# Side-chain swaps at the interface of a minibinder and a bacterial polyketide cyclase

The target, a bacterial polyketide cyclase, has the sequence: MPRKNPVTPEDSQPRSIVEAYHRAWTGGDVETAMAFVADDVSCRAPGVDLHGKSEYEQFIGGFAPRLTGLVDIASFADGNRVALFYCPQTAVADAAPVAECFTVEGGKIVDSVLIFDRLSFAPPADKA

The starting design, a helical minibinder of 71 residues, has the sequence: SKKLPPKILKALLLMLVSSREMYAKMASIEDEDEAVDYILEKLKKELGDKVDEDDAREMIREQWREVKAAQ

Predicted structure:
């Protein structure tokens, strides 16, 4: 069982919310993950902007079943901003990094930005 | 007012410039100011108004110099 680290109150809440969100959806529990997301969330990802919790849930719910593994690289928290760096593993990717930068307000994720290379997660080019 | 903290900005910058395409582009630019402007534009496209430009320029300059030194 991992040991809880002591944290400052301001940094601990946003980091704890984002970590719980991350653990839930990457473990296959998208419903629990969405509990940490604001109804009016905004998300910018490569090739798409998502507005509102329903679009956000569809995006994550479409990707989560593809996971075959996960490598967490790093996390950073400062005030209400939290950044995660990790490699989601799928049938087509095992070392392609993703960065997510979250803004937390009122105990919920209200904004996120994702940075990743779309081609790393795309189907093989000769698949028809 | 909603600018990214320096540690987070730097980590995101390093992620952005780590691709083979971006590394090759950075290595191809001979003028430092041109390189900094190019990468700052890419960073602002990804992060929008969250980028503190003074912080970003300083970080980009350092990263570009490391790339050129490795050539």
């Amino acid at each position: 069982m991992p040991r809880k680290n002591p944290v400052t109150p301001e940094d601990s809440q946003p980091r704890s919310i984002v970590e719980a969100y991350h653990r839930a959806w990457t473990g296959g529990d998208v419903e629990t993950a969405m509990a940490f997301v604001a109804d009016d969330v905004s998300c910018r990802a490569p090739g798409v902007d998502l507005h509102g919790k329903s679009e956000y849930e569809q995006f994550i719910g479409g990707f989560a079943p593809r996971l075959t593994g996960l490598v967490d690289i790093a996390s950073f928290a400062d005030g209400n901003r939290v950044a995660l760096f990790y490699c989601p593993q799928t049938a087509v990717a095992d070392a392609a990094p993703v960065a997510e930068c979250f803004t937390v307000e009122g105990g919920k994720i209200v904004d996120s930005v994702l940075i990743f290379d779309r081609l790393s997660f795309a189907p093989p080019a000769d698949k028809a | 007012s909603k600018k990214l903290p320096p540690k987070i900005l730097k980590a995101l910058l390093l992620m952005l410039v780590s691709s083979r395409e971006m590394y090759a582009k950075m290595a191809s630019i001979e003028d430092e100011d041109e390189a900094v402007d190019y990468i700052l534009e890419k960073l602002k496209k990804e992060l929008g108004d969250k980028v503190d430009e003074d912080d970003a320029r300083e970080m980009i300059r350092e990263q570009w110099r490391e790339v050129k030194a490795a050539q």

The site lies mainly across the target's β-strands. The binder's first helix lays I8, A11, L12 and M15 on a hydrophobic surface that includes target F76, A83, F85, A99, C101 and I115. The binder's N-terminal loop meets target D78 and R81. Farther along the binder, E46 rests against target I115, and K50 forms a salt bridge with target D111.

All structures, and the effect of every swap, are computed rather than measured.

## The first helix and the N-terminal loop

The first mutant carries A11W, and its predicted affinity is about that of the starting design. Binder A11 lies against target F76 and F85. The much larger tryptophan keeps both neighbours and reaches target A74. Elsewhere, binder K7, L12 and S19 gain contacts with target F76, I115 and D117 respectively, while binder P5 loses target R81. There appears to be room for an indole, but the added contact brings no clear benefit, and the starting design remains the running best.

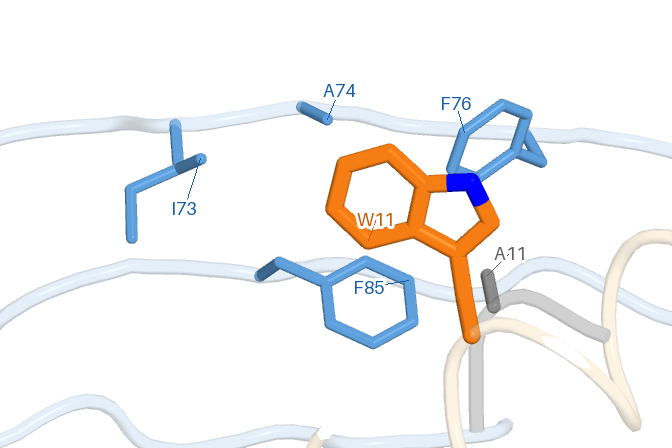
A11W is shown with the old side chain in gray, the new one in orange, and target I73, A74, F76 and F85 in blue. The close-ups each come from a single predicted structure, whose polar contacts are dashed; only those that persist from model to model count as bonds in the text.

The L4Y mutant is predicted to bind more weakly than the running best. Binder L4, in the N-terminal loop, only grazes target R81 and C101. With tyrosine there, the binder cannot be placed reliably, so no new contacts are available to explain the loss. Leucine stays.

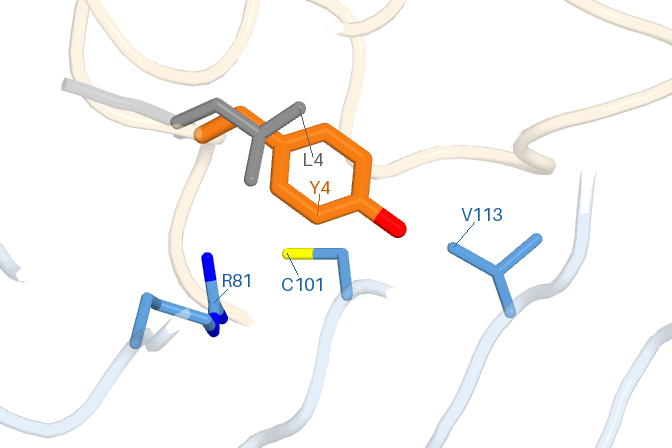
L4Y is shown beside target R81, C101 and V113.

The I8D mutant shows far poorer predicted binding. Binder I8 sits on the first helix against target F76, R81 and A83, and the aspartate version has no dependable modelled position. A likely reason is that a carboxylate is costly to strip of water and cannot replace isoleucine's nonpolar surface, even with an arginine nearby. The swap is dropped.

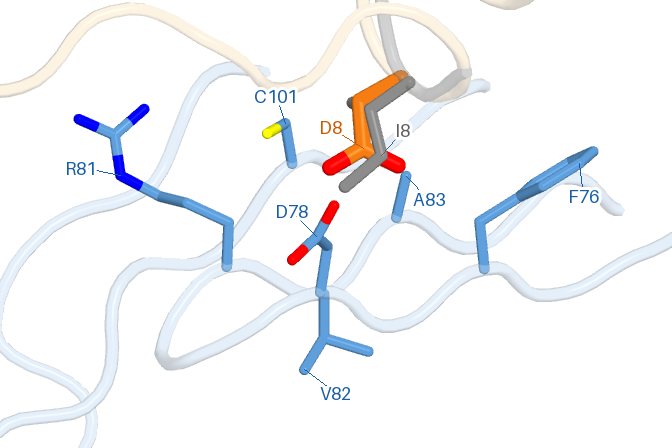
I8D is overlaid on the earlier design's pose, among target F76, D78, R81 and A83.

## The surface around target I115

The E46L mutant is expected to bind the target better. On the binder's third helix, glutamate holds a charge against the hydrophobic target I115. Leucine keeps that contact, extends to target R44, A45 and V113, and makes a backbone hydrogen bond with R44. The first helix adjusts too: binder L12 and L16 meet target I115, and binder K7 meets target F76, although binder P5 and I8 lose target R81 and I8 also leaves target A83. A nonpolar side chain plausibly suits this patch better than an acid does. E46L enters the running best.

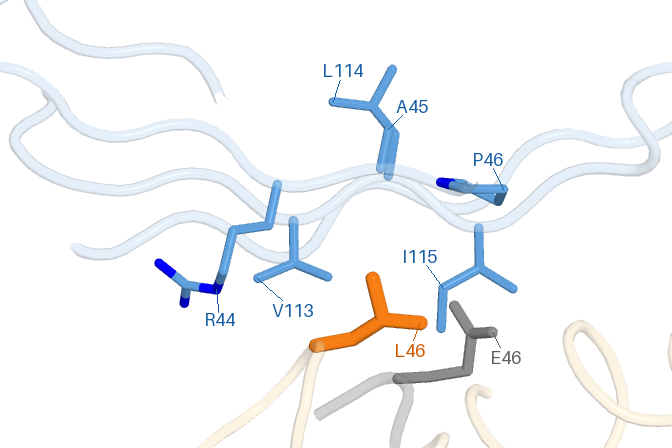
E46L is shown with target R44, A45, V113 and I115.

Following L16F, the modelled complex shows improved binding. Binder position 16, on the first helix, touches target I115 as either leucine or phenylalanine, while binder L46 gives up its own contact with I115. The broader ring may cover the isoleucine more fully, though the contacts alone do not explain the gain. L16F is carried forward with E46L.

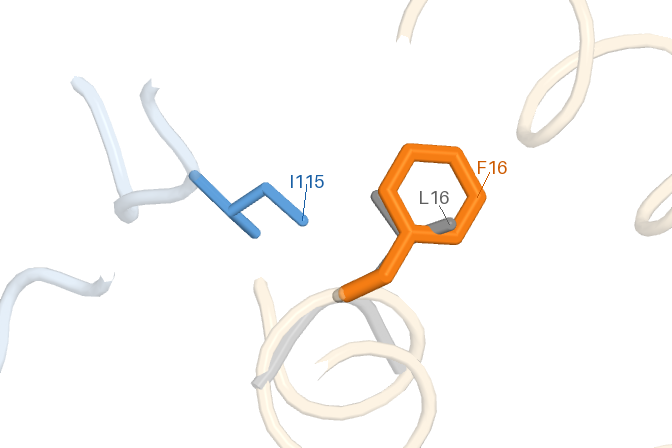
L16F is shown next to target I115.

L12F brings a large loss of predicted affinity. Binder L12 nestles among target F85, C101 and I115, in the middle of the hydrophobic surface, and the phenylalanine mutant yields no trustworthy arrangement of the two chains. The swap that helps at position 16 thus harms here, perhaps because a more enclosed space cannot accept a rigid ring. L12 is retained.

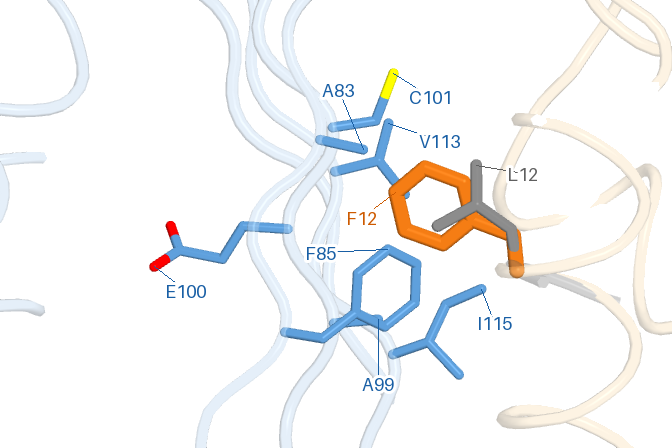
L12F is shown among target A83, F85, A99, C101 and I115.

## The flanks of the hydrophobic surface

The next mutant combines L46M and K50F, and its predicted affinity falls sharply. Binder L46 lies against target R44 and A45, whereas methionine lies against target A45 and V113 and makes a backbone hydrogen bond to R44. In the following binder loop, phenylalanine preserves K50's contact with target R81 but cannot form its salt bridge to target D111. Losing that charge pair is a plausible cause, although the two swaps cannot be separated. Neither is kept.

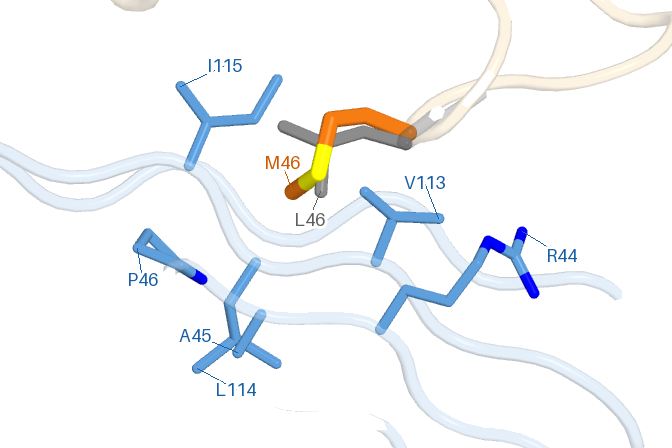
L46M is shown with target R44, A45, V113 and I115.

With L4Y and A11L together, the binder is predicted to bind more weakly than the running best. Tyrosine makes fuller contact with target R81 and C101 than L4 does. Leucine at position 11 touches target F76 as well as F85, which is alanine's only partner in the running best. Binder L46 gains target V113 and I115, but binder I8 loses target F76 and binder L12 loses target F85. The added bulk may ease the first helix out of its seat, and both swaps are discarded.

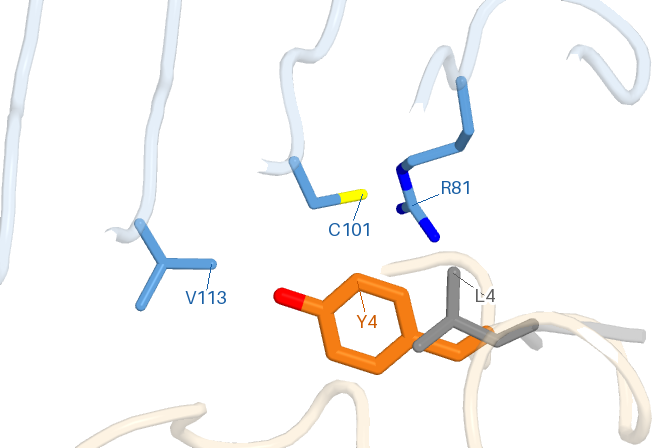
L4Y is shown near target R81, C101 and V113.

The R20G mutant shows poorer computed binding. Binder R20, on the second helix, forms a salt bridge and a backbone hydrogen bond with target D117 and lies along both D117 and target L119. Glycine retains only a glancing contact with D117. The loss probably reflects these missing interactions, and glycine's flexibility may also loosen the helix. Arginine stays.

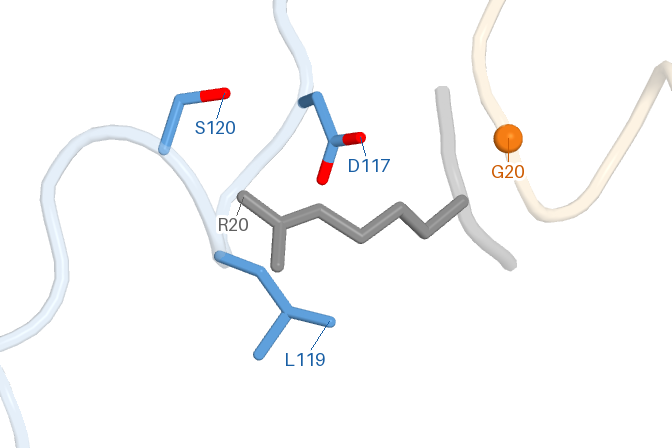
R20G is shown with target D117, L119 and S120.

The mutant pairing I8L with L46W is expected to bind far worse. In the running best, binder I8 touches target F76, and binder L46 touches target R44 and A45. The mutant's placement is too uncertain for its contacts to be read. Tryptophan may be too large for its patch, or leucine may branch at an unsuitable point, and either could be responsible. The running best is unchanged.

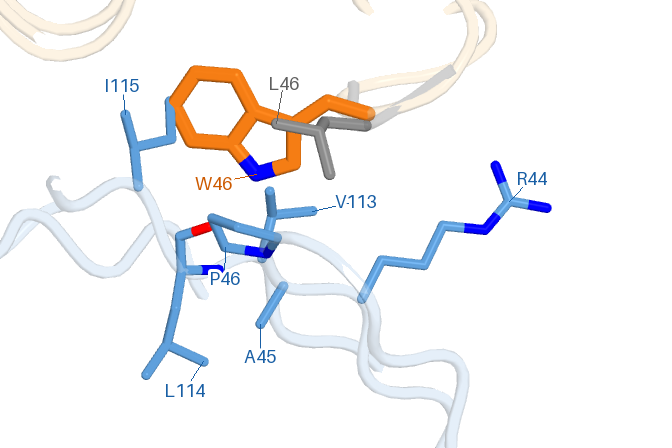
L46W is overlaid on the earlier design's pose, beside target R44, A45, P46, V113 and I115.

Following F16I and K50R, the modelled complex shows severely impaired binding. Isoleucine still touches target I115. Arginine still pairs with target D111, but it rests on target V113 in place of R81 and brings its positive charge close to target R44. Binder I8, L12 and S19 lose target F76, I115 and D117 respectively, while binder P5 and I8 gain target R81 and binder A11 gains target F76. Charge repulsion and removal of the aromatic ring are both reasonable explanations. Neither swap is carried forward.

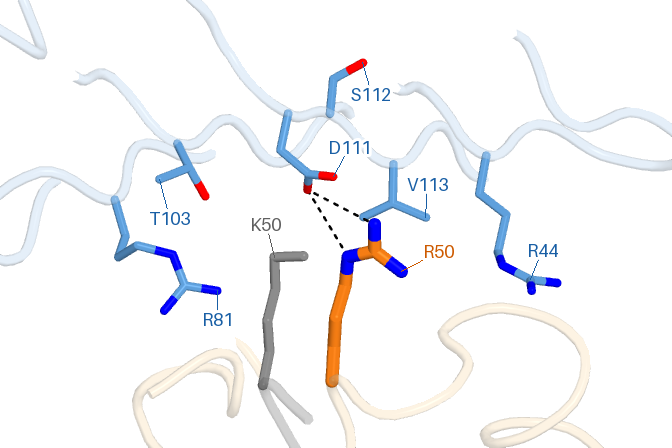
K50R is shown among target R44, R81, D111 and V113.

The combination of K2R, L4Y and R20Q gives a loss of predicted affinity. Binder R2 keeps lysine's backbone hydrogen bond to target R81 and adds a hydrogen bond to target N80, but puts a like charge near R81. Tyrosine again settles against target R81 and C101, and again binder I8 and L12 lose target F76 and F85. Glutamine hydrogen-bonds to target D117 and touches target L119, without arginine's salt bridge. New contacts from binder I8 to target R81, and from binder L46 to target V113 and I115, apparently do not compensate. Any of the swaps could contribute, and all are dropped.

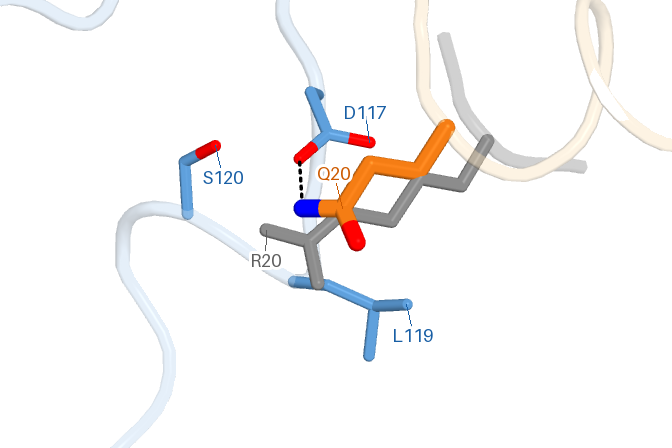
R20Q is shown with target D117, L119 and S120.

## The patch at target F76 and the binder's outer positions

The A11V mutant has much lower predicted affinity. Alanine touches target F85, whereas valine touches target F76. Binder K7 and I8 both lose F76, with I8 now meeting target R81, and binder L12 loses target F85. Since the larger tryptophan is tolerated here, size alone is an unlikely cause. Valine branches close to the backbone, which suits helices poorly and may hold this one away from the sheet. The swap is not kept.

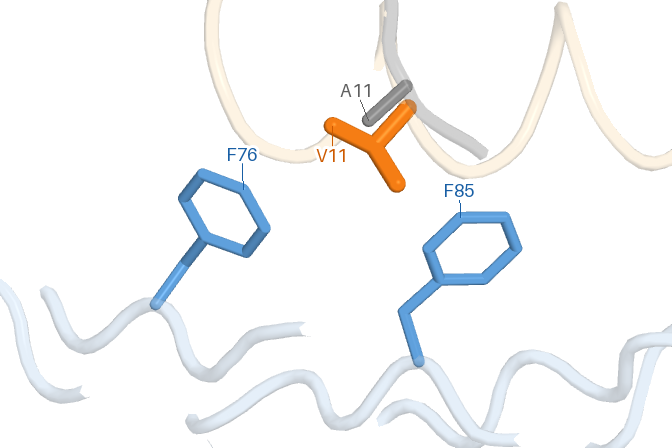
A11V is shown beside target F76 and F85.

With A11W and D52N, the binder is predicted to bind more strongly than the running best. Tryptophan spans target A74, F76 and F85, where alanine reaches only F85, and no contacts are lost elsewhere. Binder position 52, in a loop, has no lasting contact with the target as either residue. Aromatic packing is an appealing explanation, but A11W alone is neutral in the starting design. The gain could therefore depend on D52N, on the presence of binder F16 and L46, or on both. The two swaps join the running best.

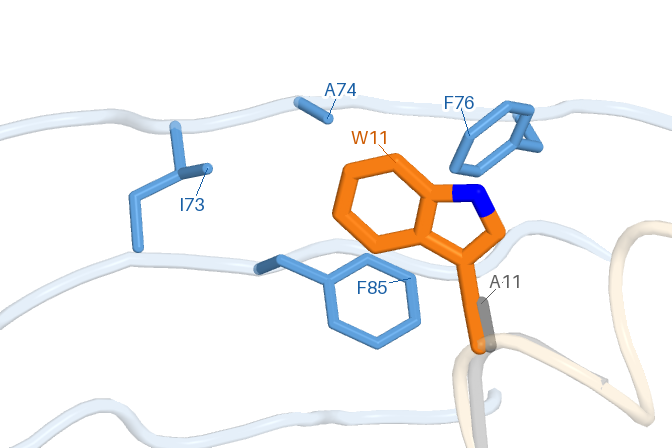
A11W is shown with target I73, A74, F76 and F85.

The mutant carrying K7S, M22I and Q63E shows better predicted binding. Serine gives up binder K7's contact with target F76, and binder W11 gains a contact with target R3. Binder positions 22 and 63, on the second and fourth helices, make no consistent contact with the target before or after. Removing the lysine may make room for the target's arginine beside the indole, but the other swaps could act through the binder's fold or overall charge. None can be credited alone, and all three are carried forward.

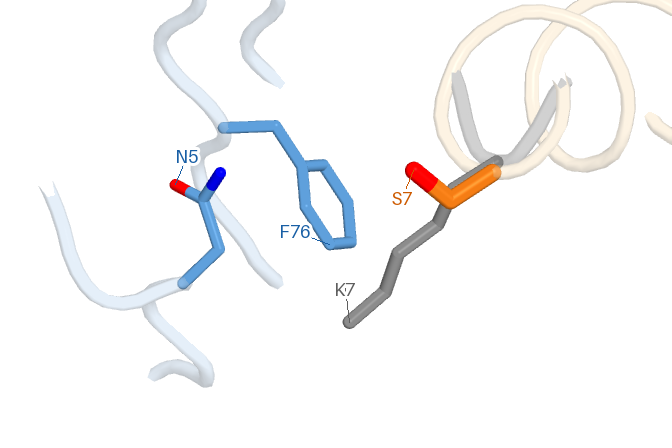
K7S is shown near target N5 and F76.

## The N-terminal loop and the second helix

The mutant with L4M and R20A is expected to bind far worse. Methionine rests against target C101, which leucine only brushes. Alanine keeps the backbone hydrogen bond to target D117 but loses the salt bridge and the packing against target D117 and L119. Binder W11 also parts from target R3. The result agrees with the cost of R20G, although L4M may add to it. Neither swap is kept.

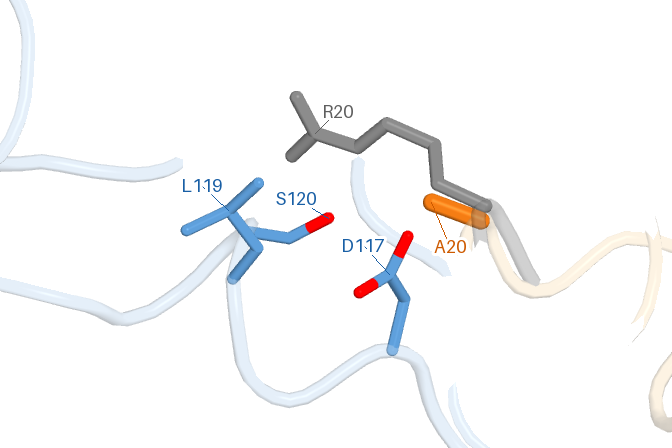
R20A is shown with target D117, L119 and S120.

## The interface as a whole

The best design overall carries K7S, A11W, L16F, M22I, E46L, D52N and Q63E. It is predicted to bind far better than the starting design, and its interface is modelled with confidence.

Its sequence is: SKKLPPSILKWLLLMFVSSREIYAKMASIEDEDEAVDYILEKLKKLLGDKVNEDDAREMIREEWREVKAAQ

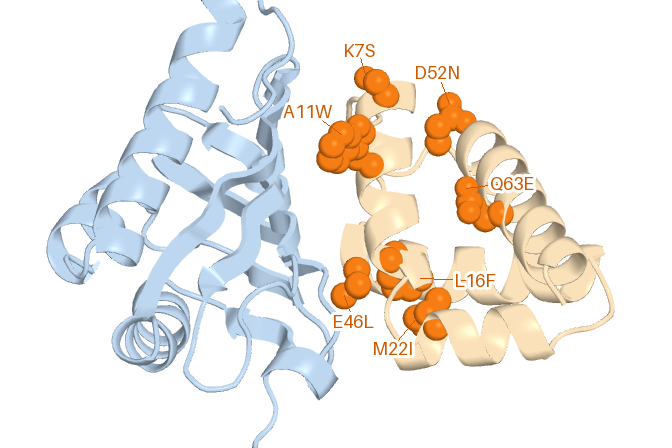
The final complex is shown with the target in pale blue, the binder in pale orange, and the side chains that differ from the start as orange spheres.

The predictions favor a binder that covers the target's strands with closely fitting hydrophobic side chains. On the first helix, this means isoleucine at position 8 against target F76, leucine at 12 among target F85, C101 and I115, and phenylalanine at 16 against target I115. Binder M15, which is never varied, extends this face across target F85, P97, V98, A99 and I115. Position 11 accepts alanine or tryptophan, and the best design uses tryptophan. On the third helix, leucine is favored over glutamate at position 46, beside target R44 and A45, while binder L47 covers target V113.

Around this core, the predictions favor complementary charges. Binder R20 pairs with target D117, and every mutant lacking that arginine fares worse. Binder K50 pairs with target D111, though its replacements appear only alongside other swaps, and the unvaried binder E21 pairs with target R118.

The clearest swaps to avoid are those predicted to weaken binding on their own: tyrosine at binder position 4, aspartate at 8, valine at 11, phenylalanine at 12 and glycine at 20. The combined mutants also suggest caution about bringing positive charge closer to target R44 or R81, and about adding contacts at the rim when the first helix loses its hold on target F76 and F85 in exchange.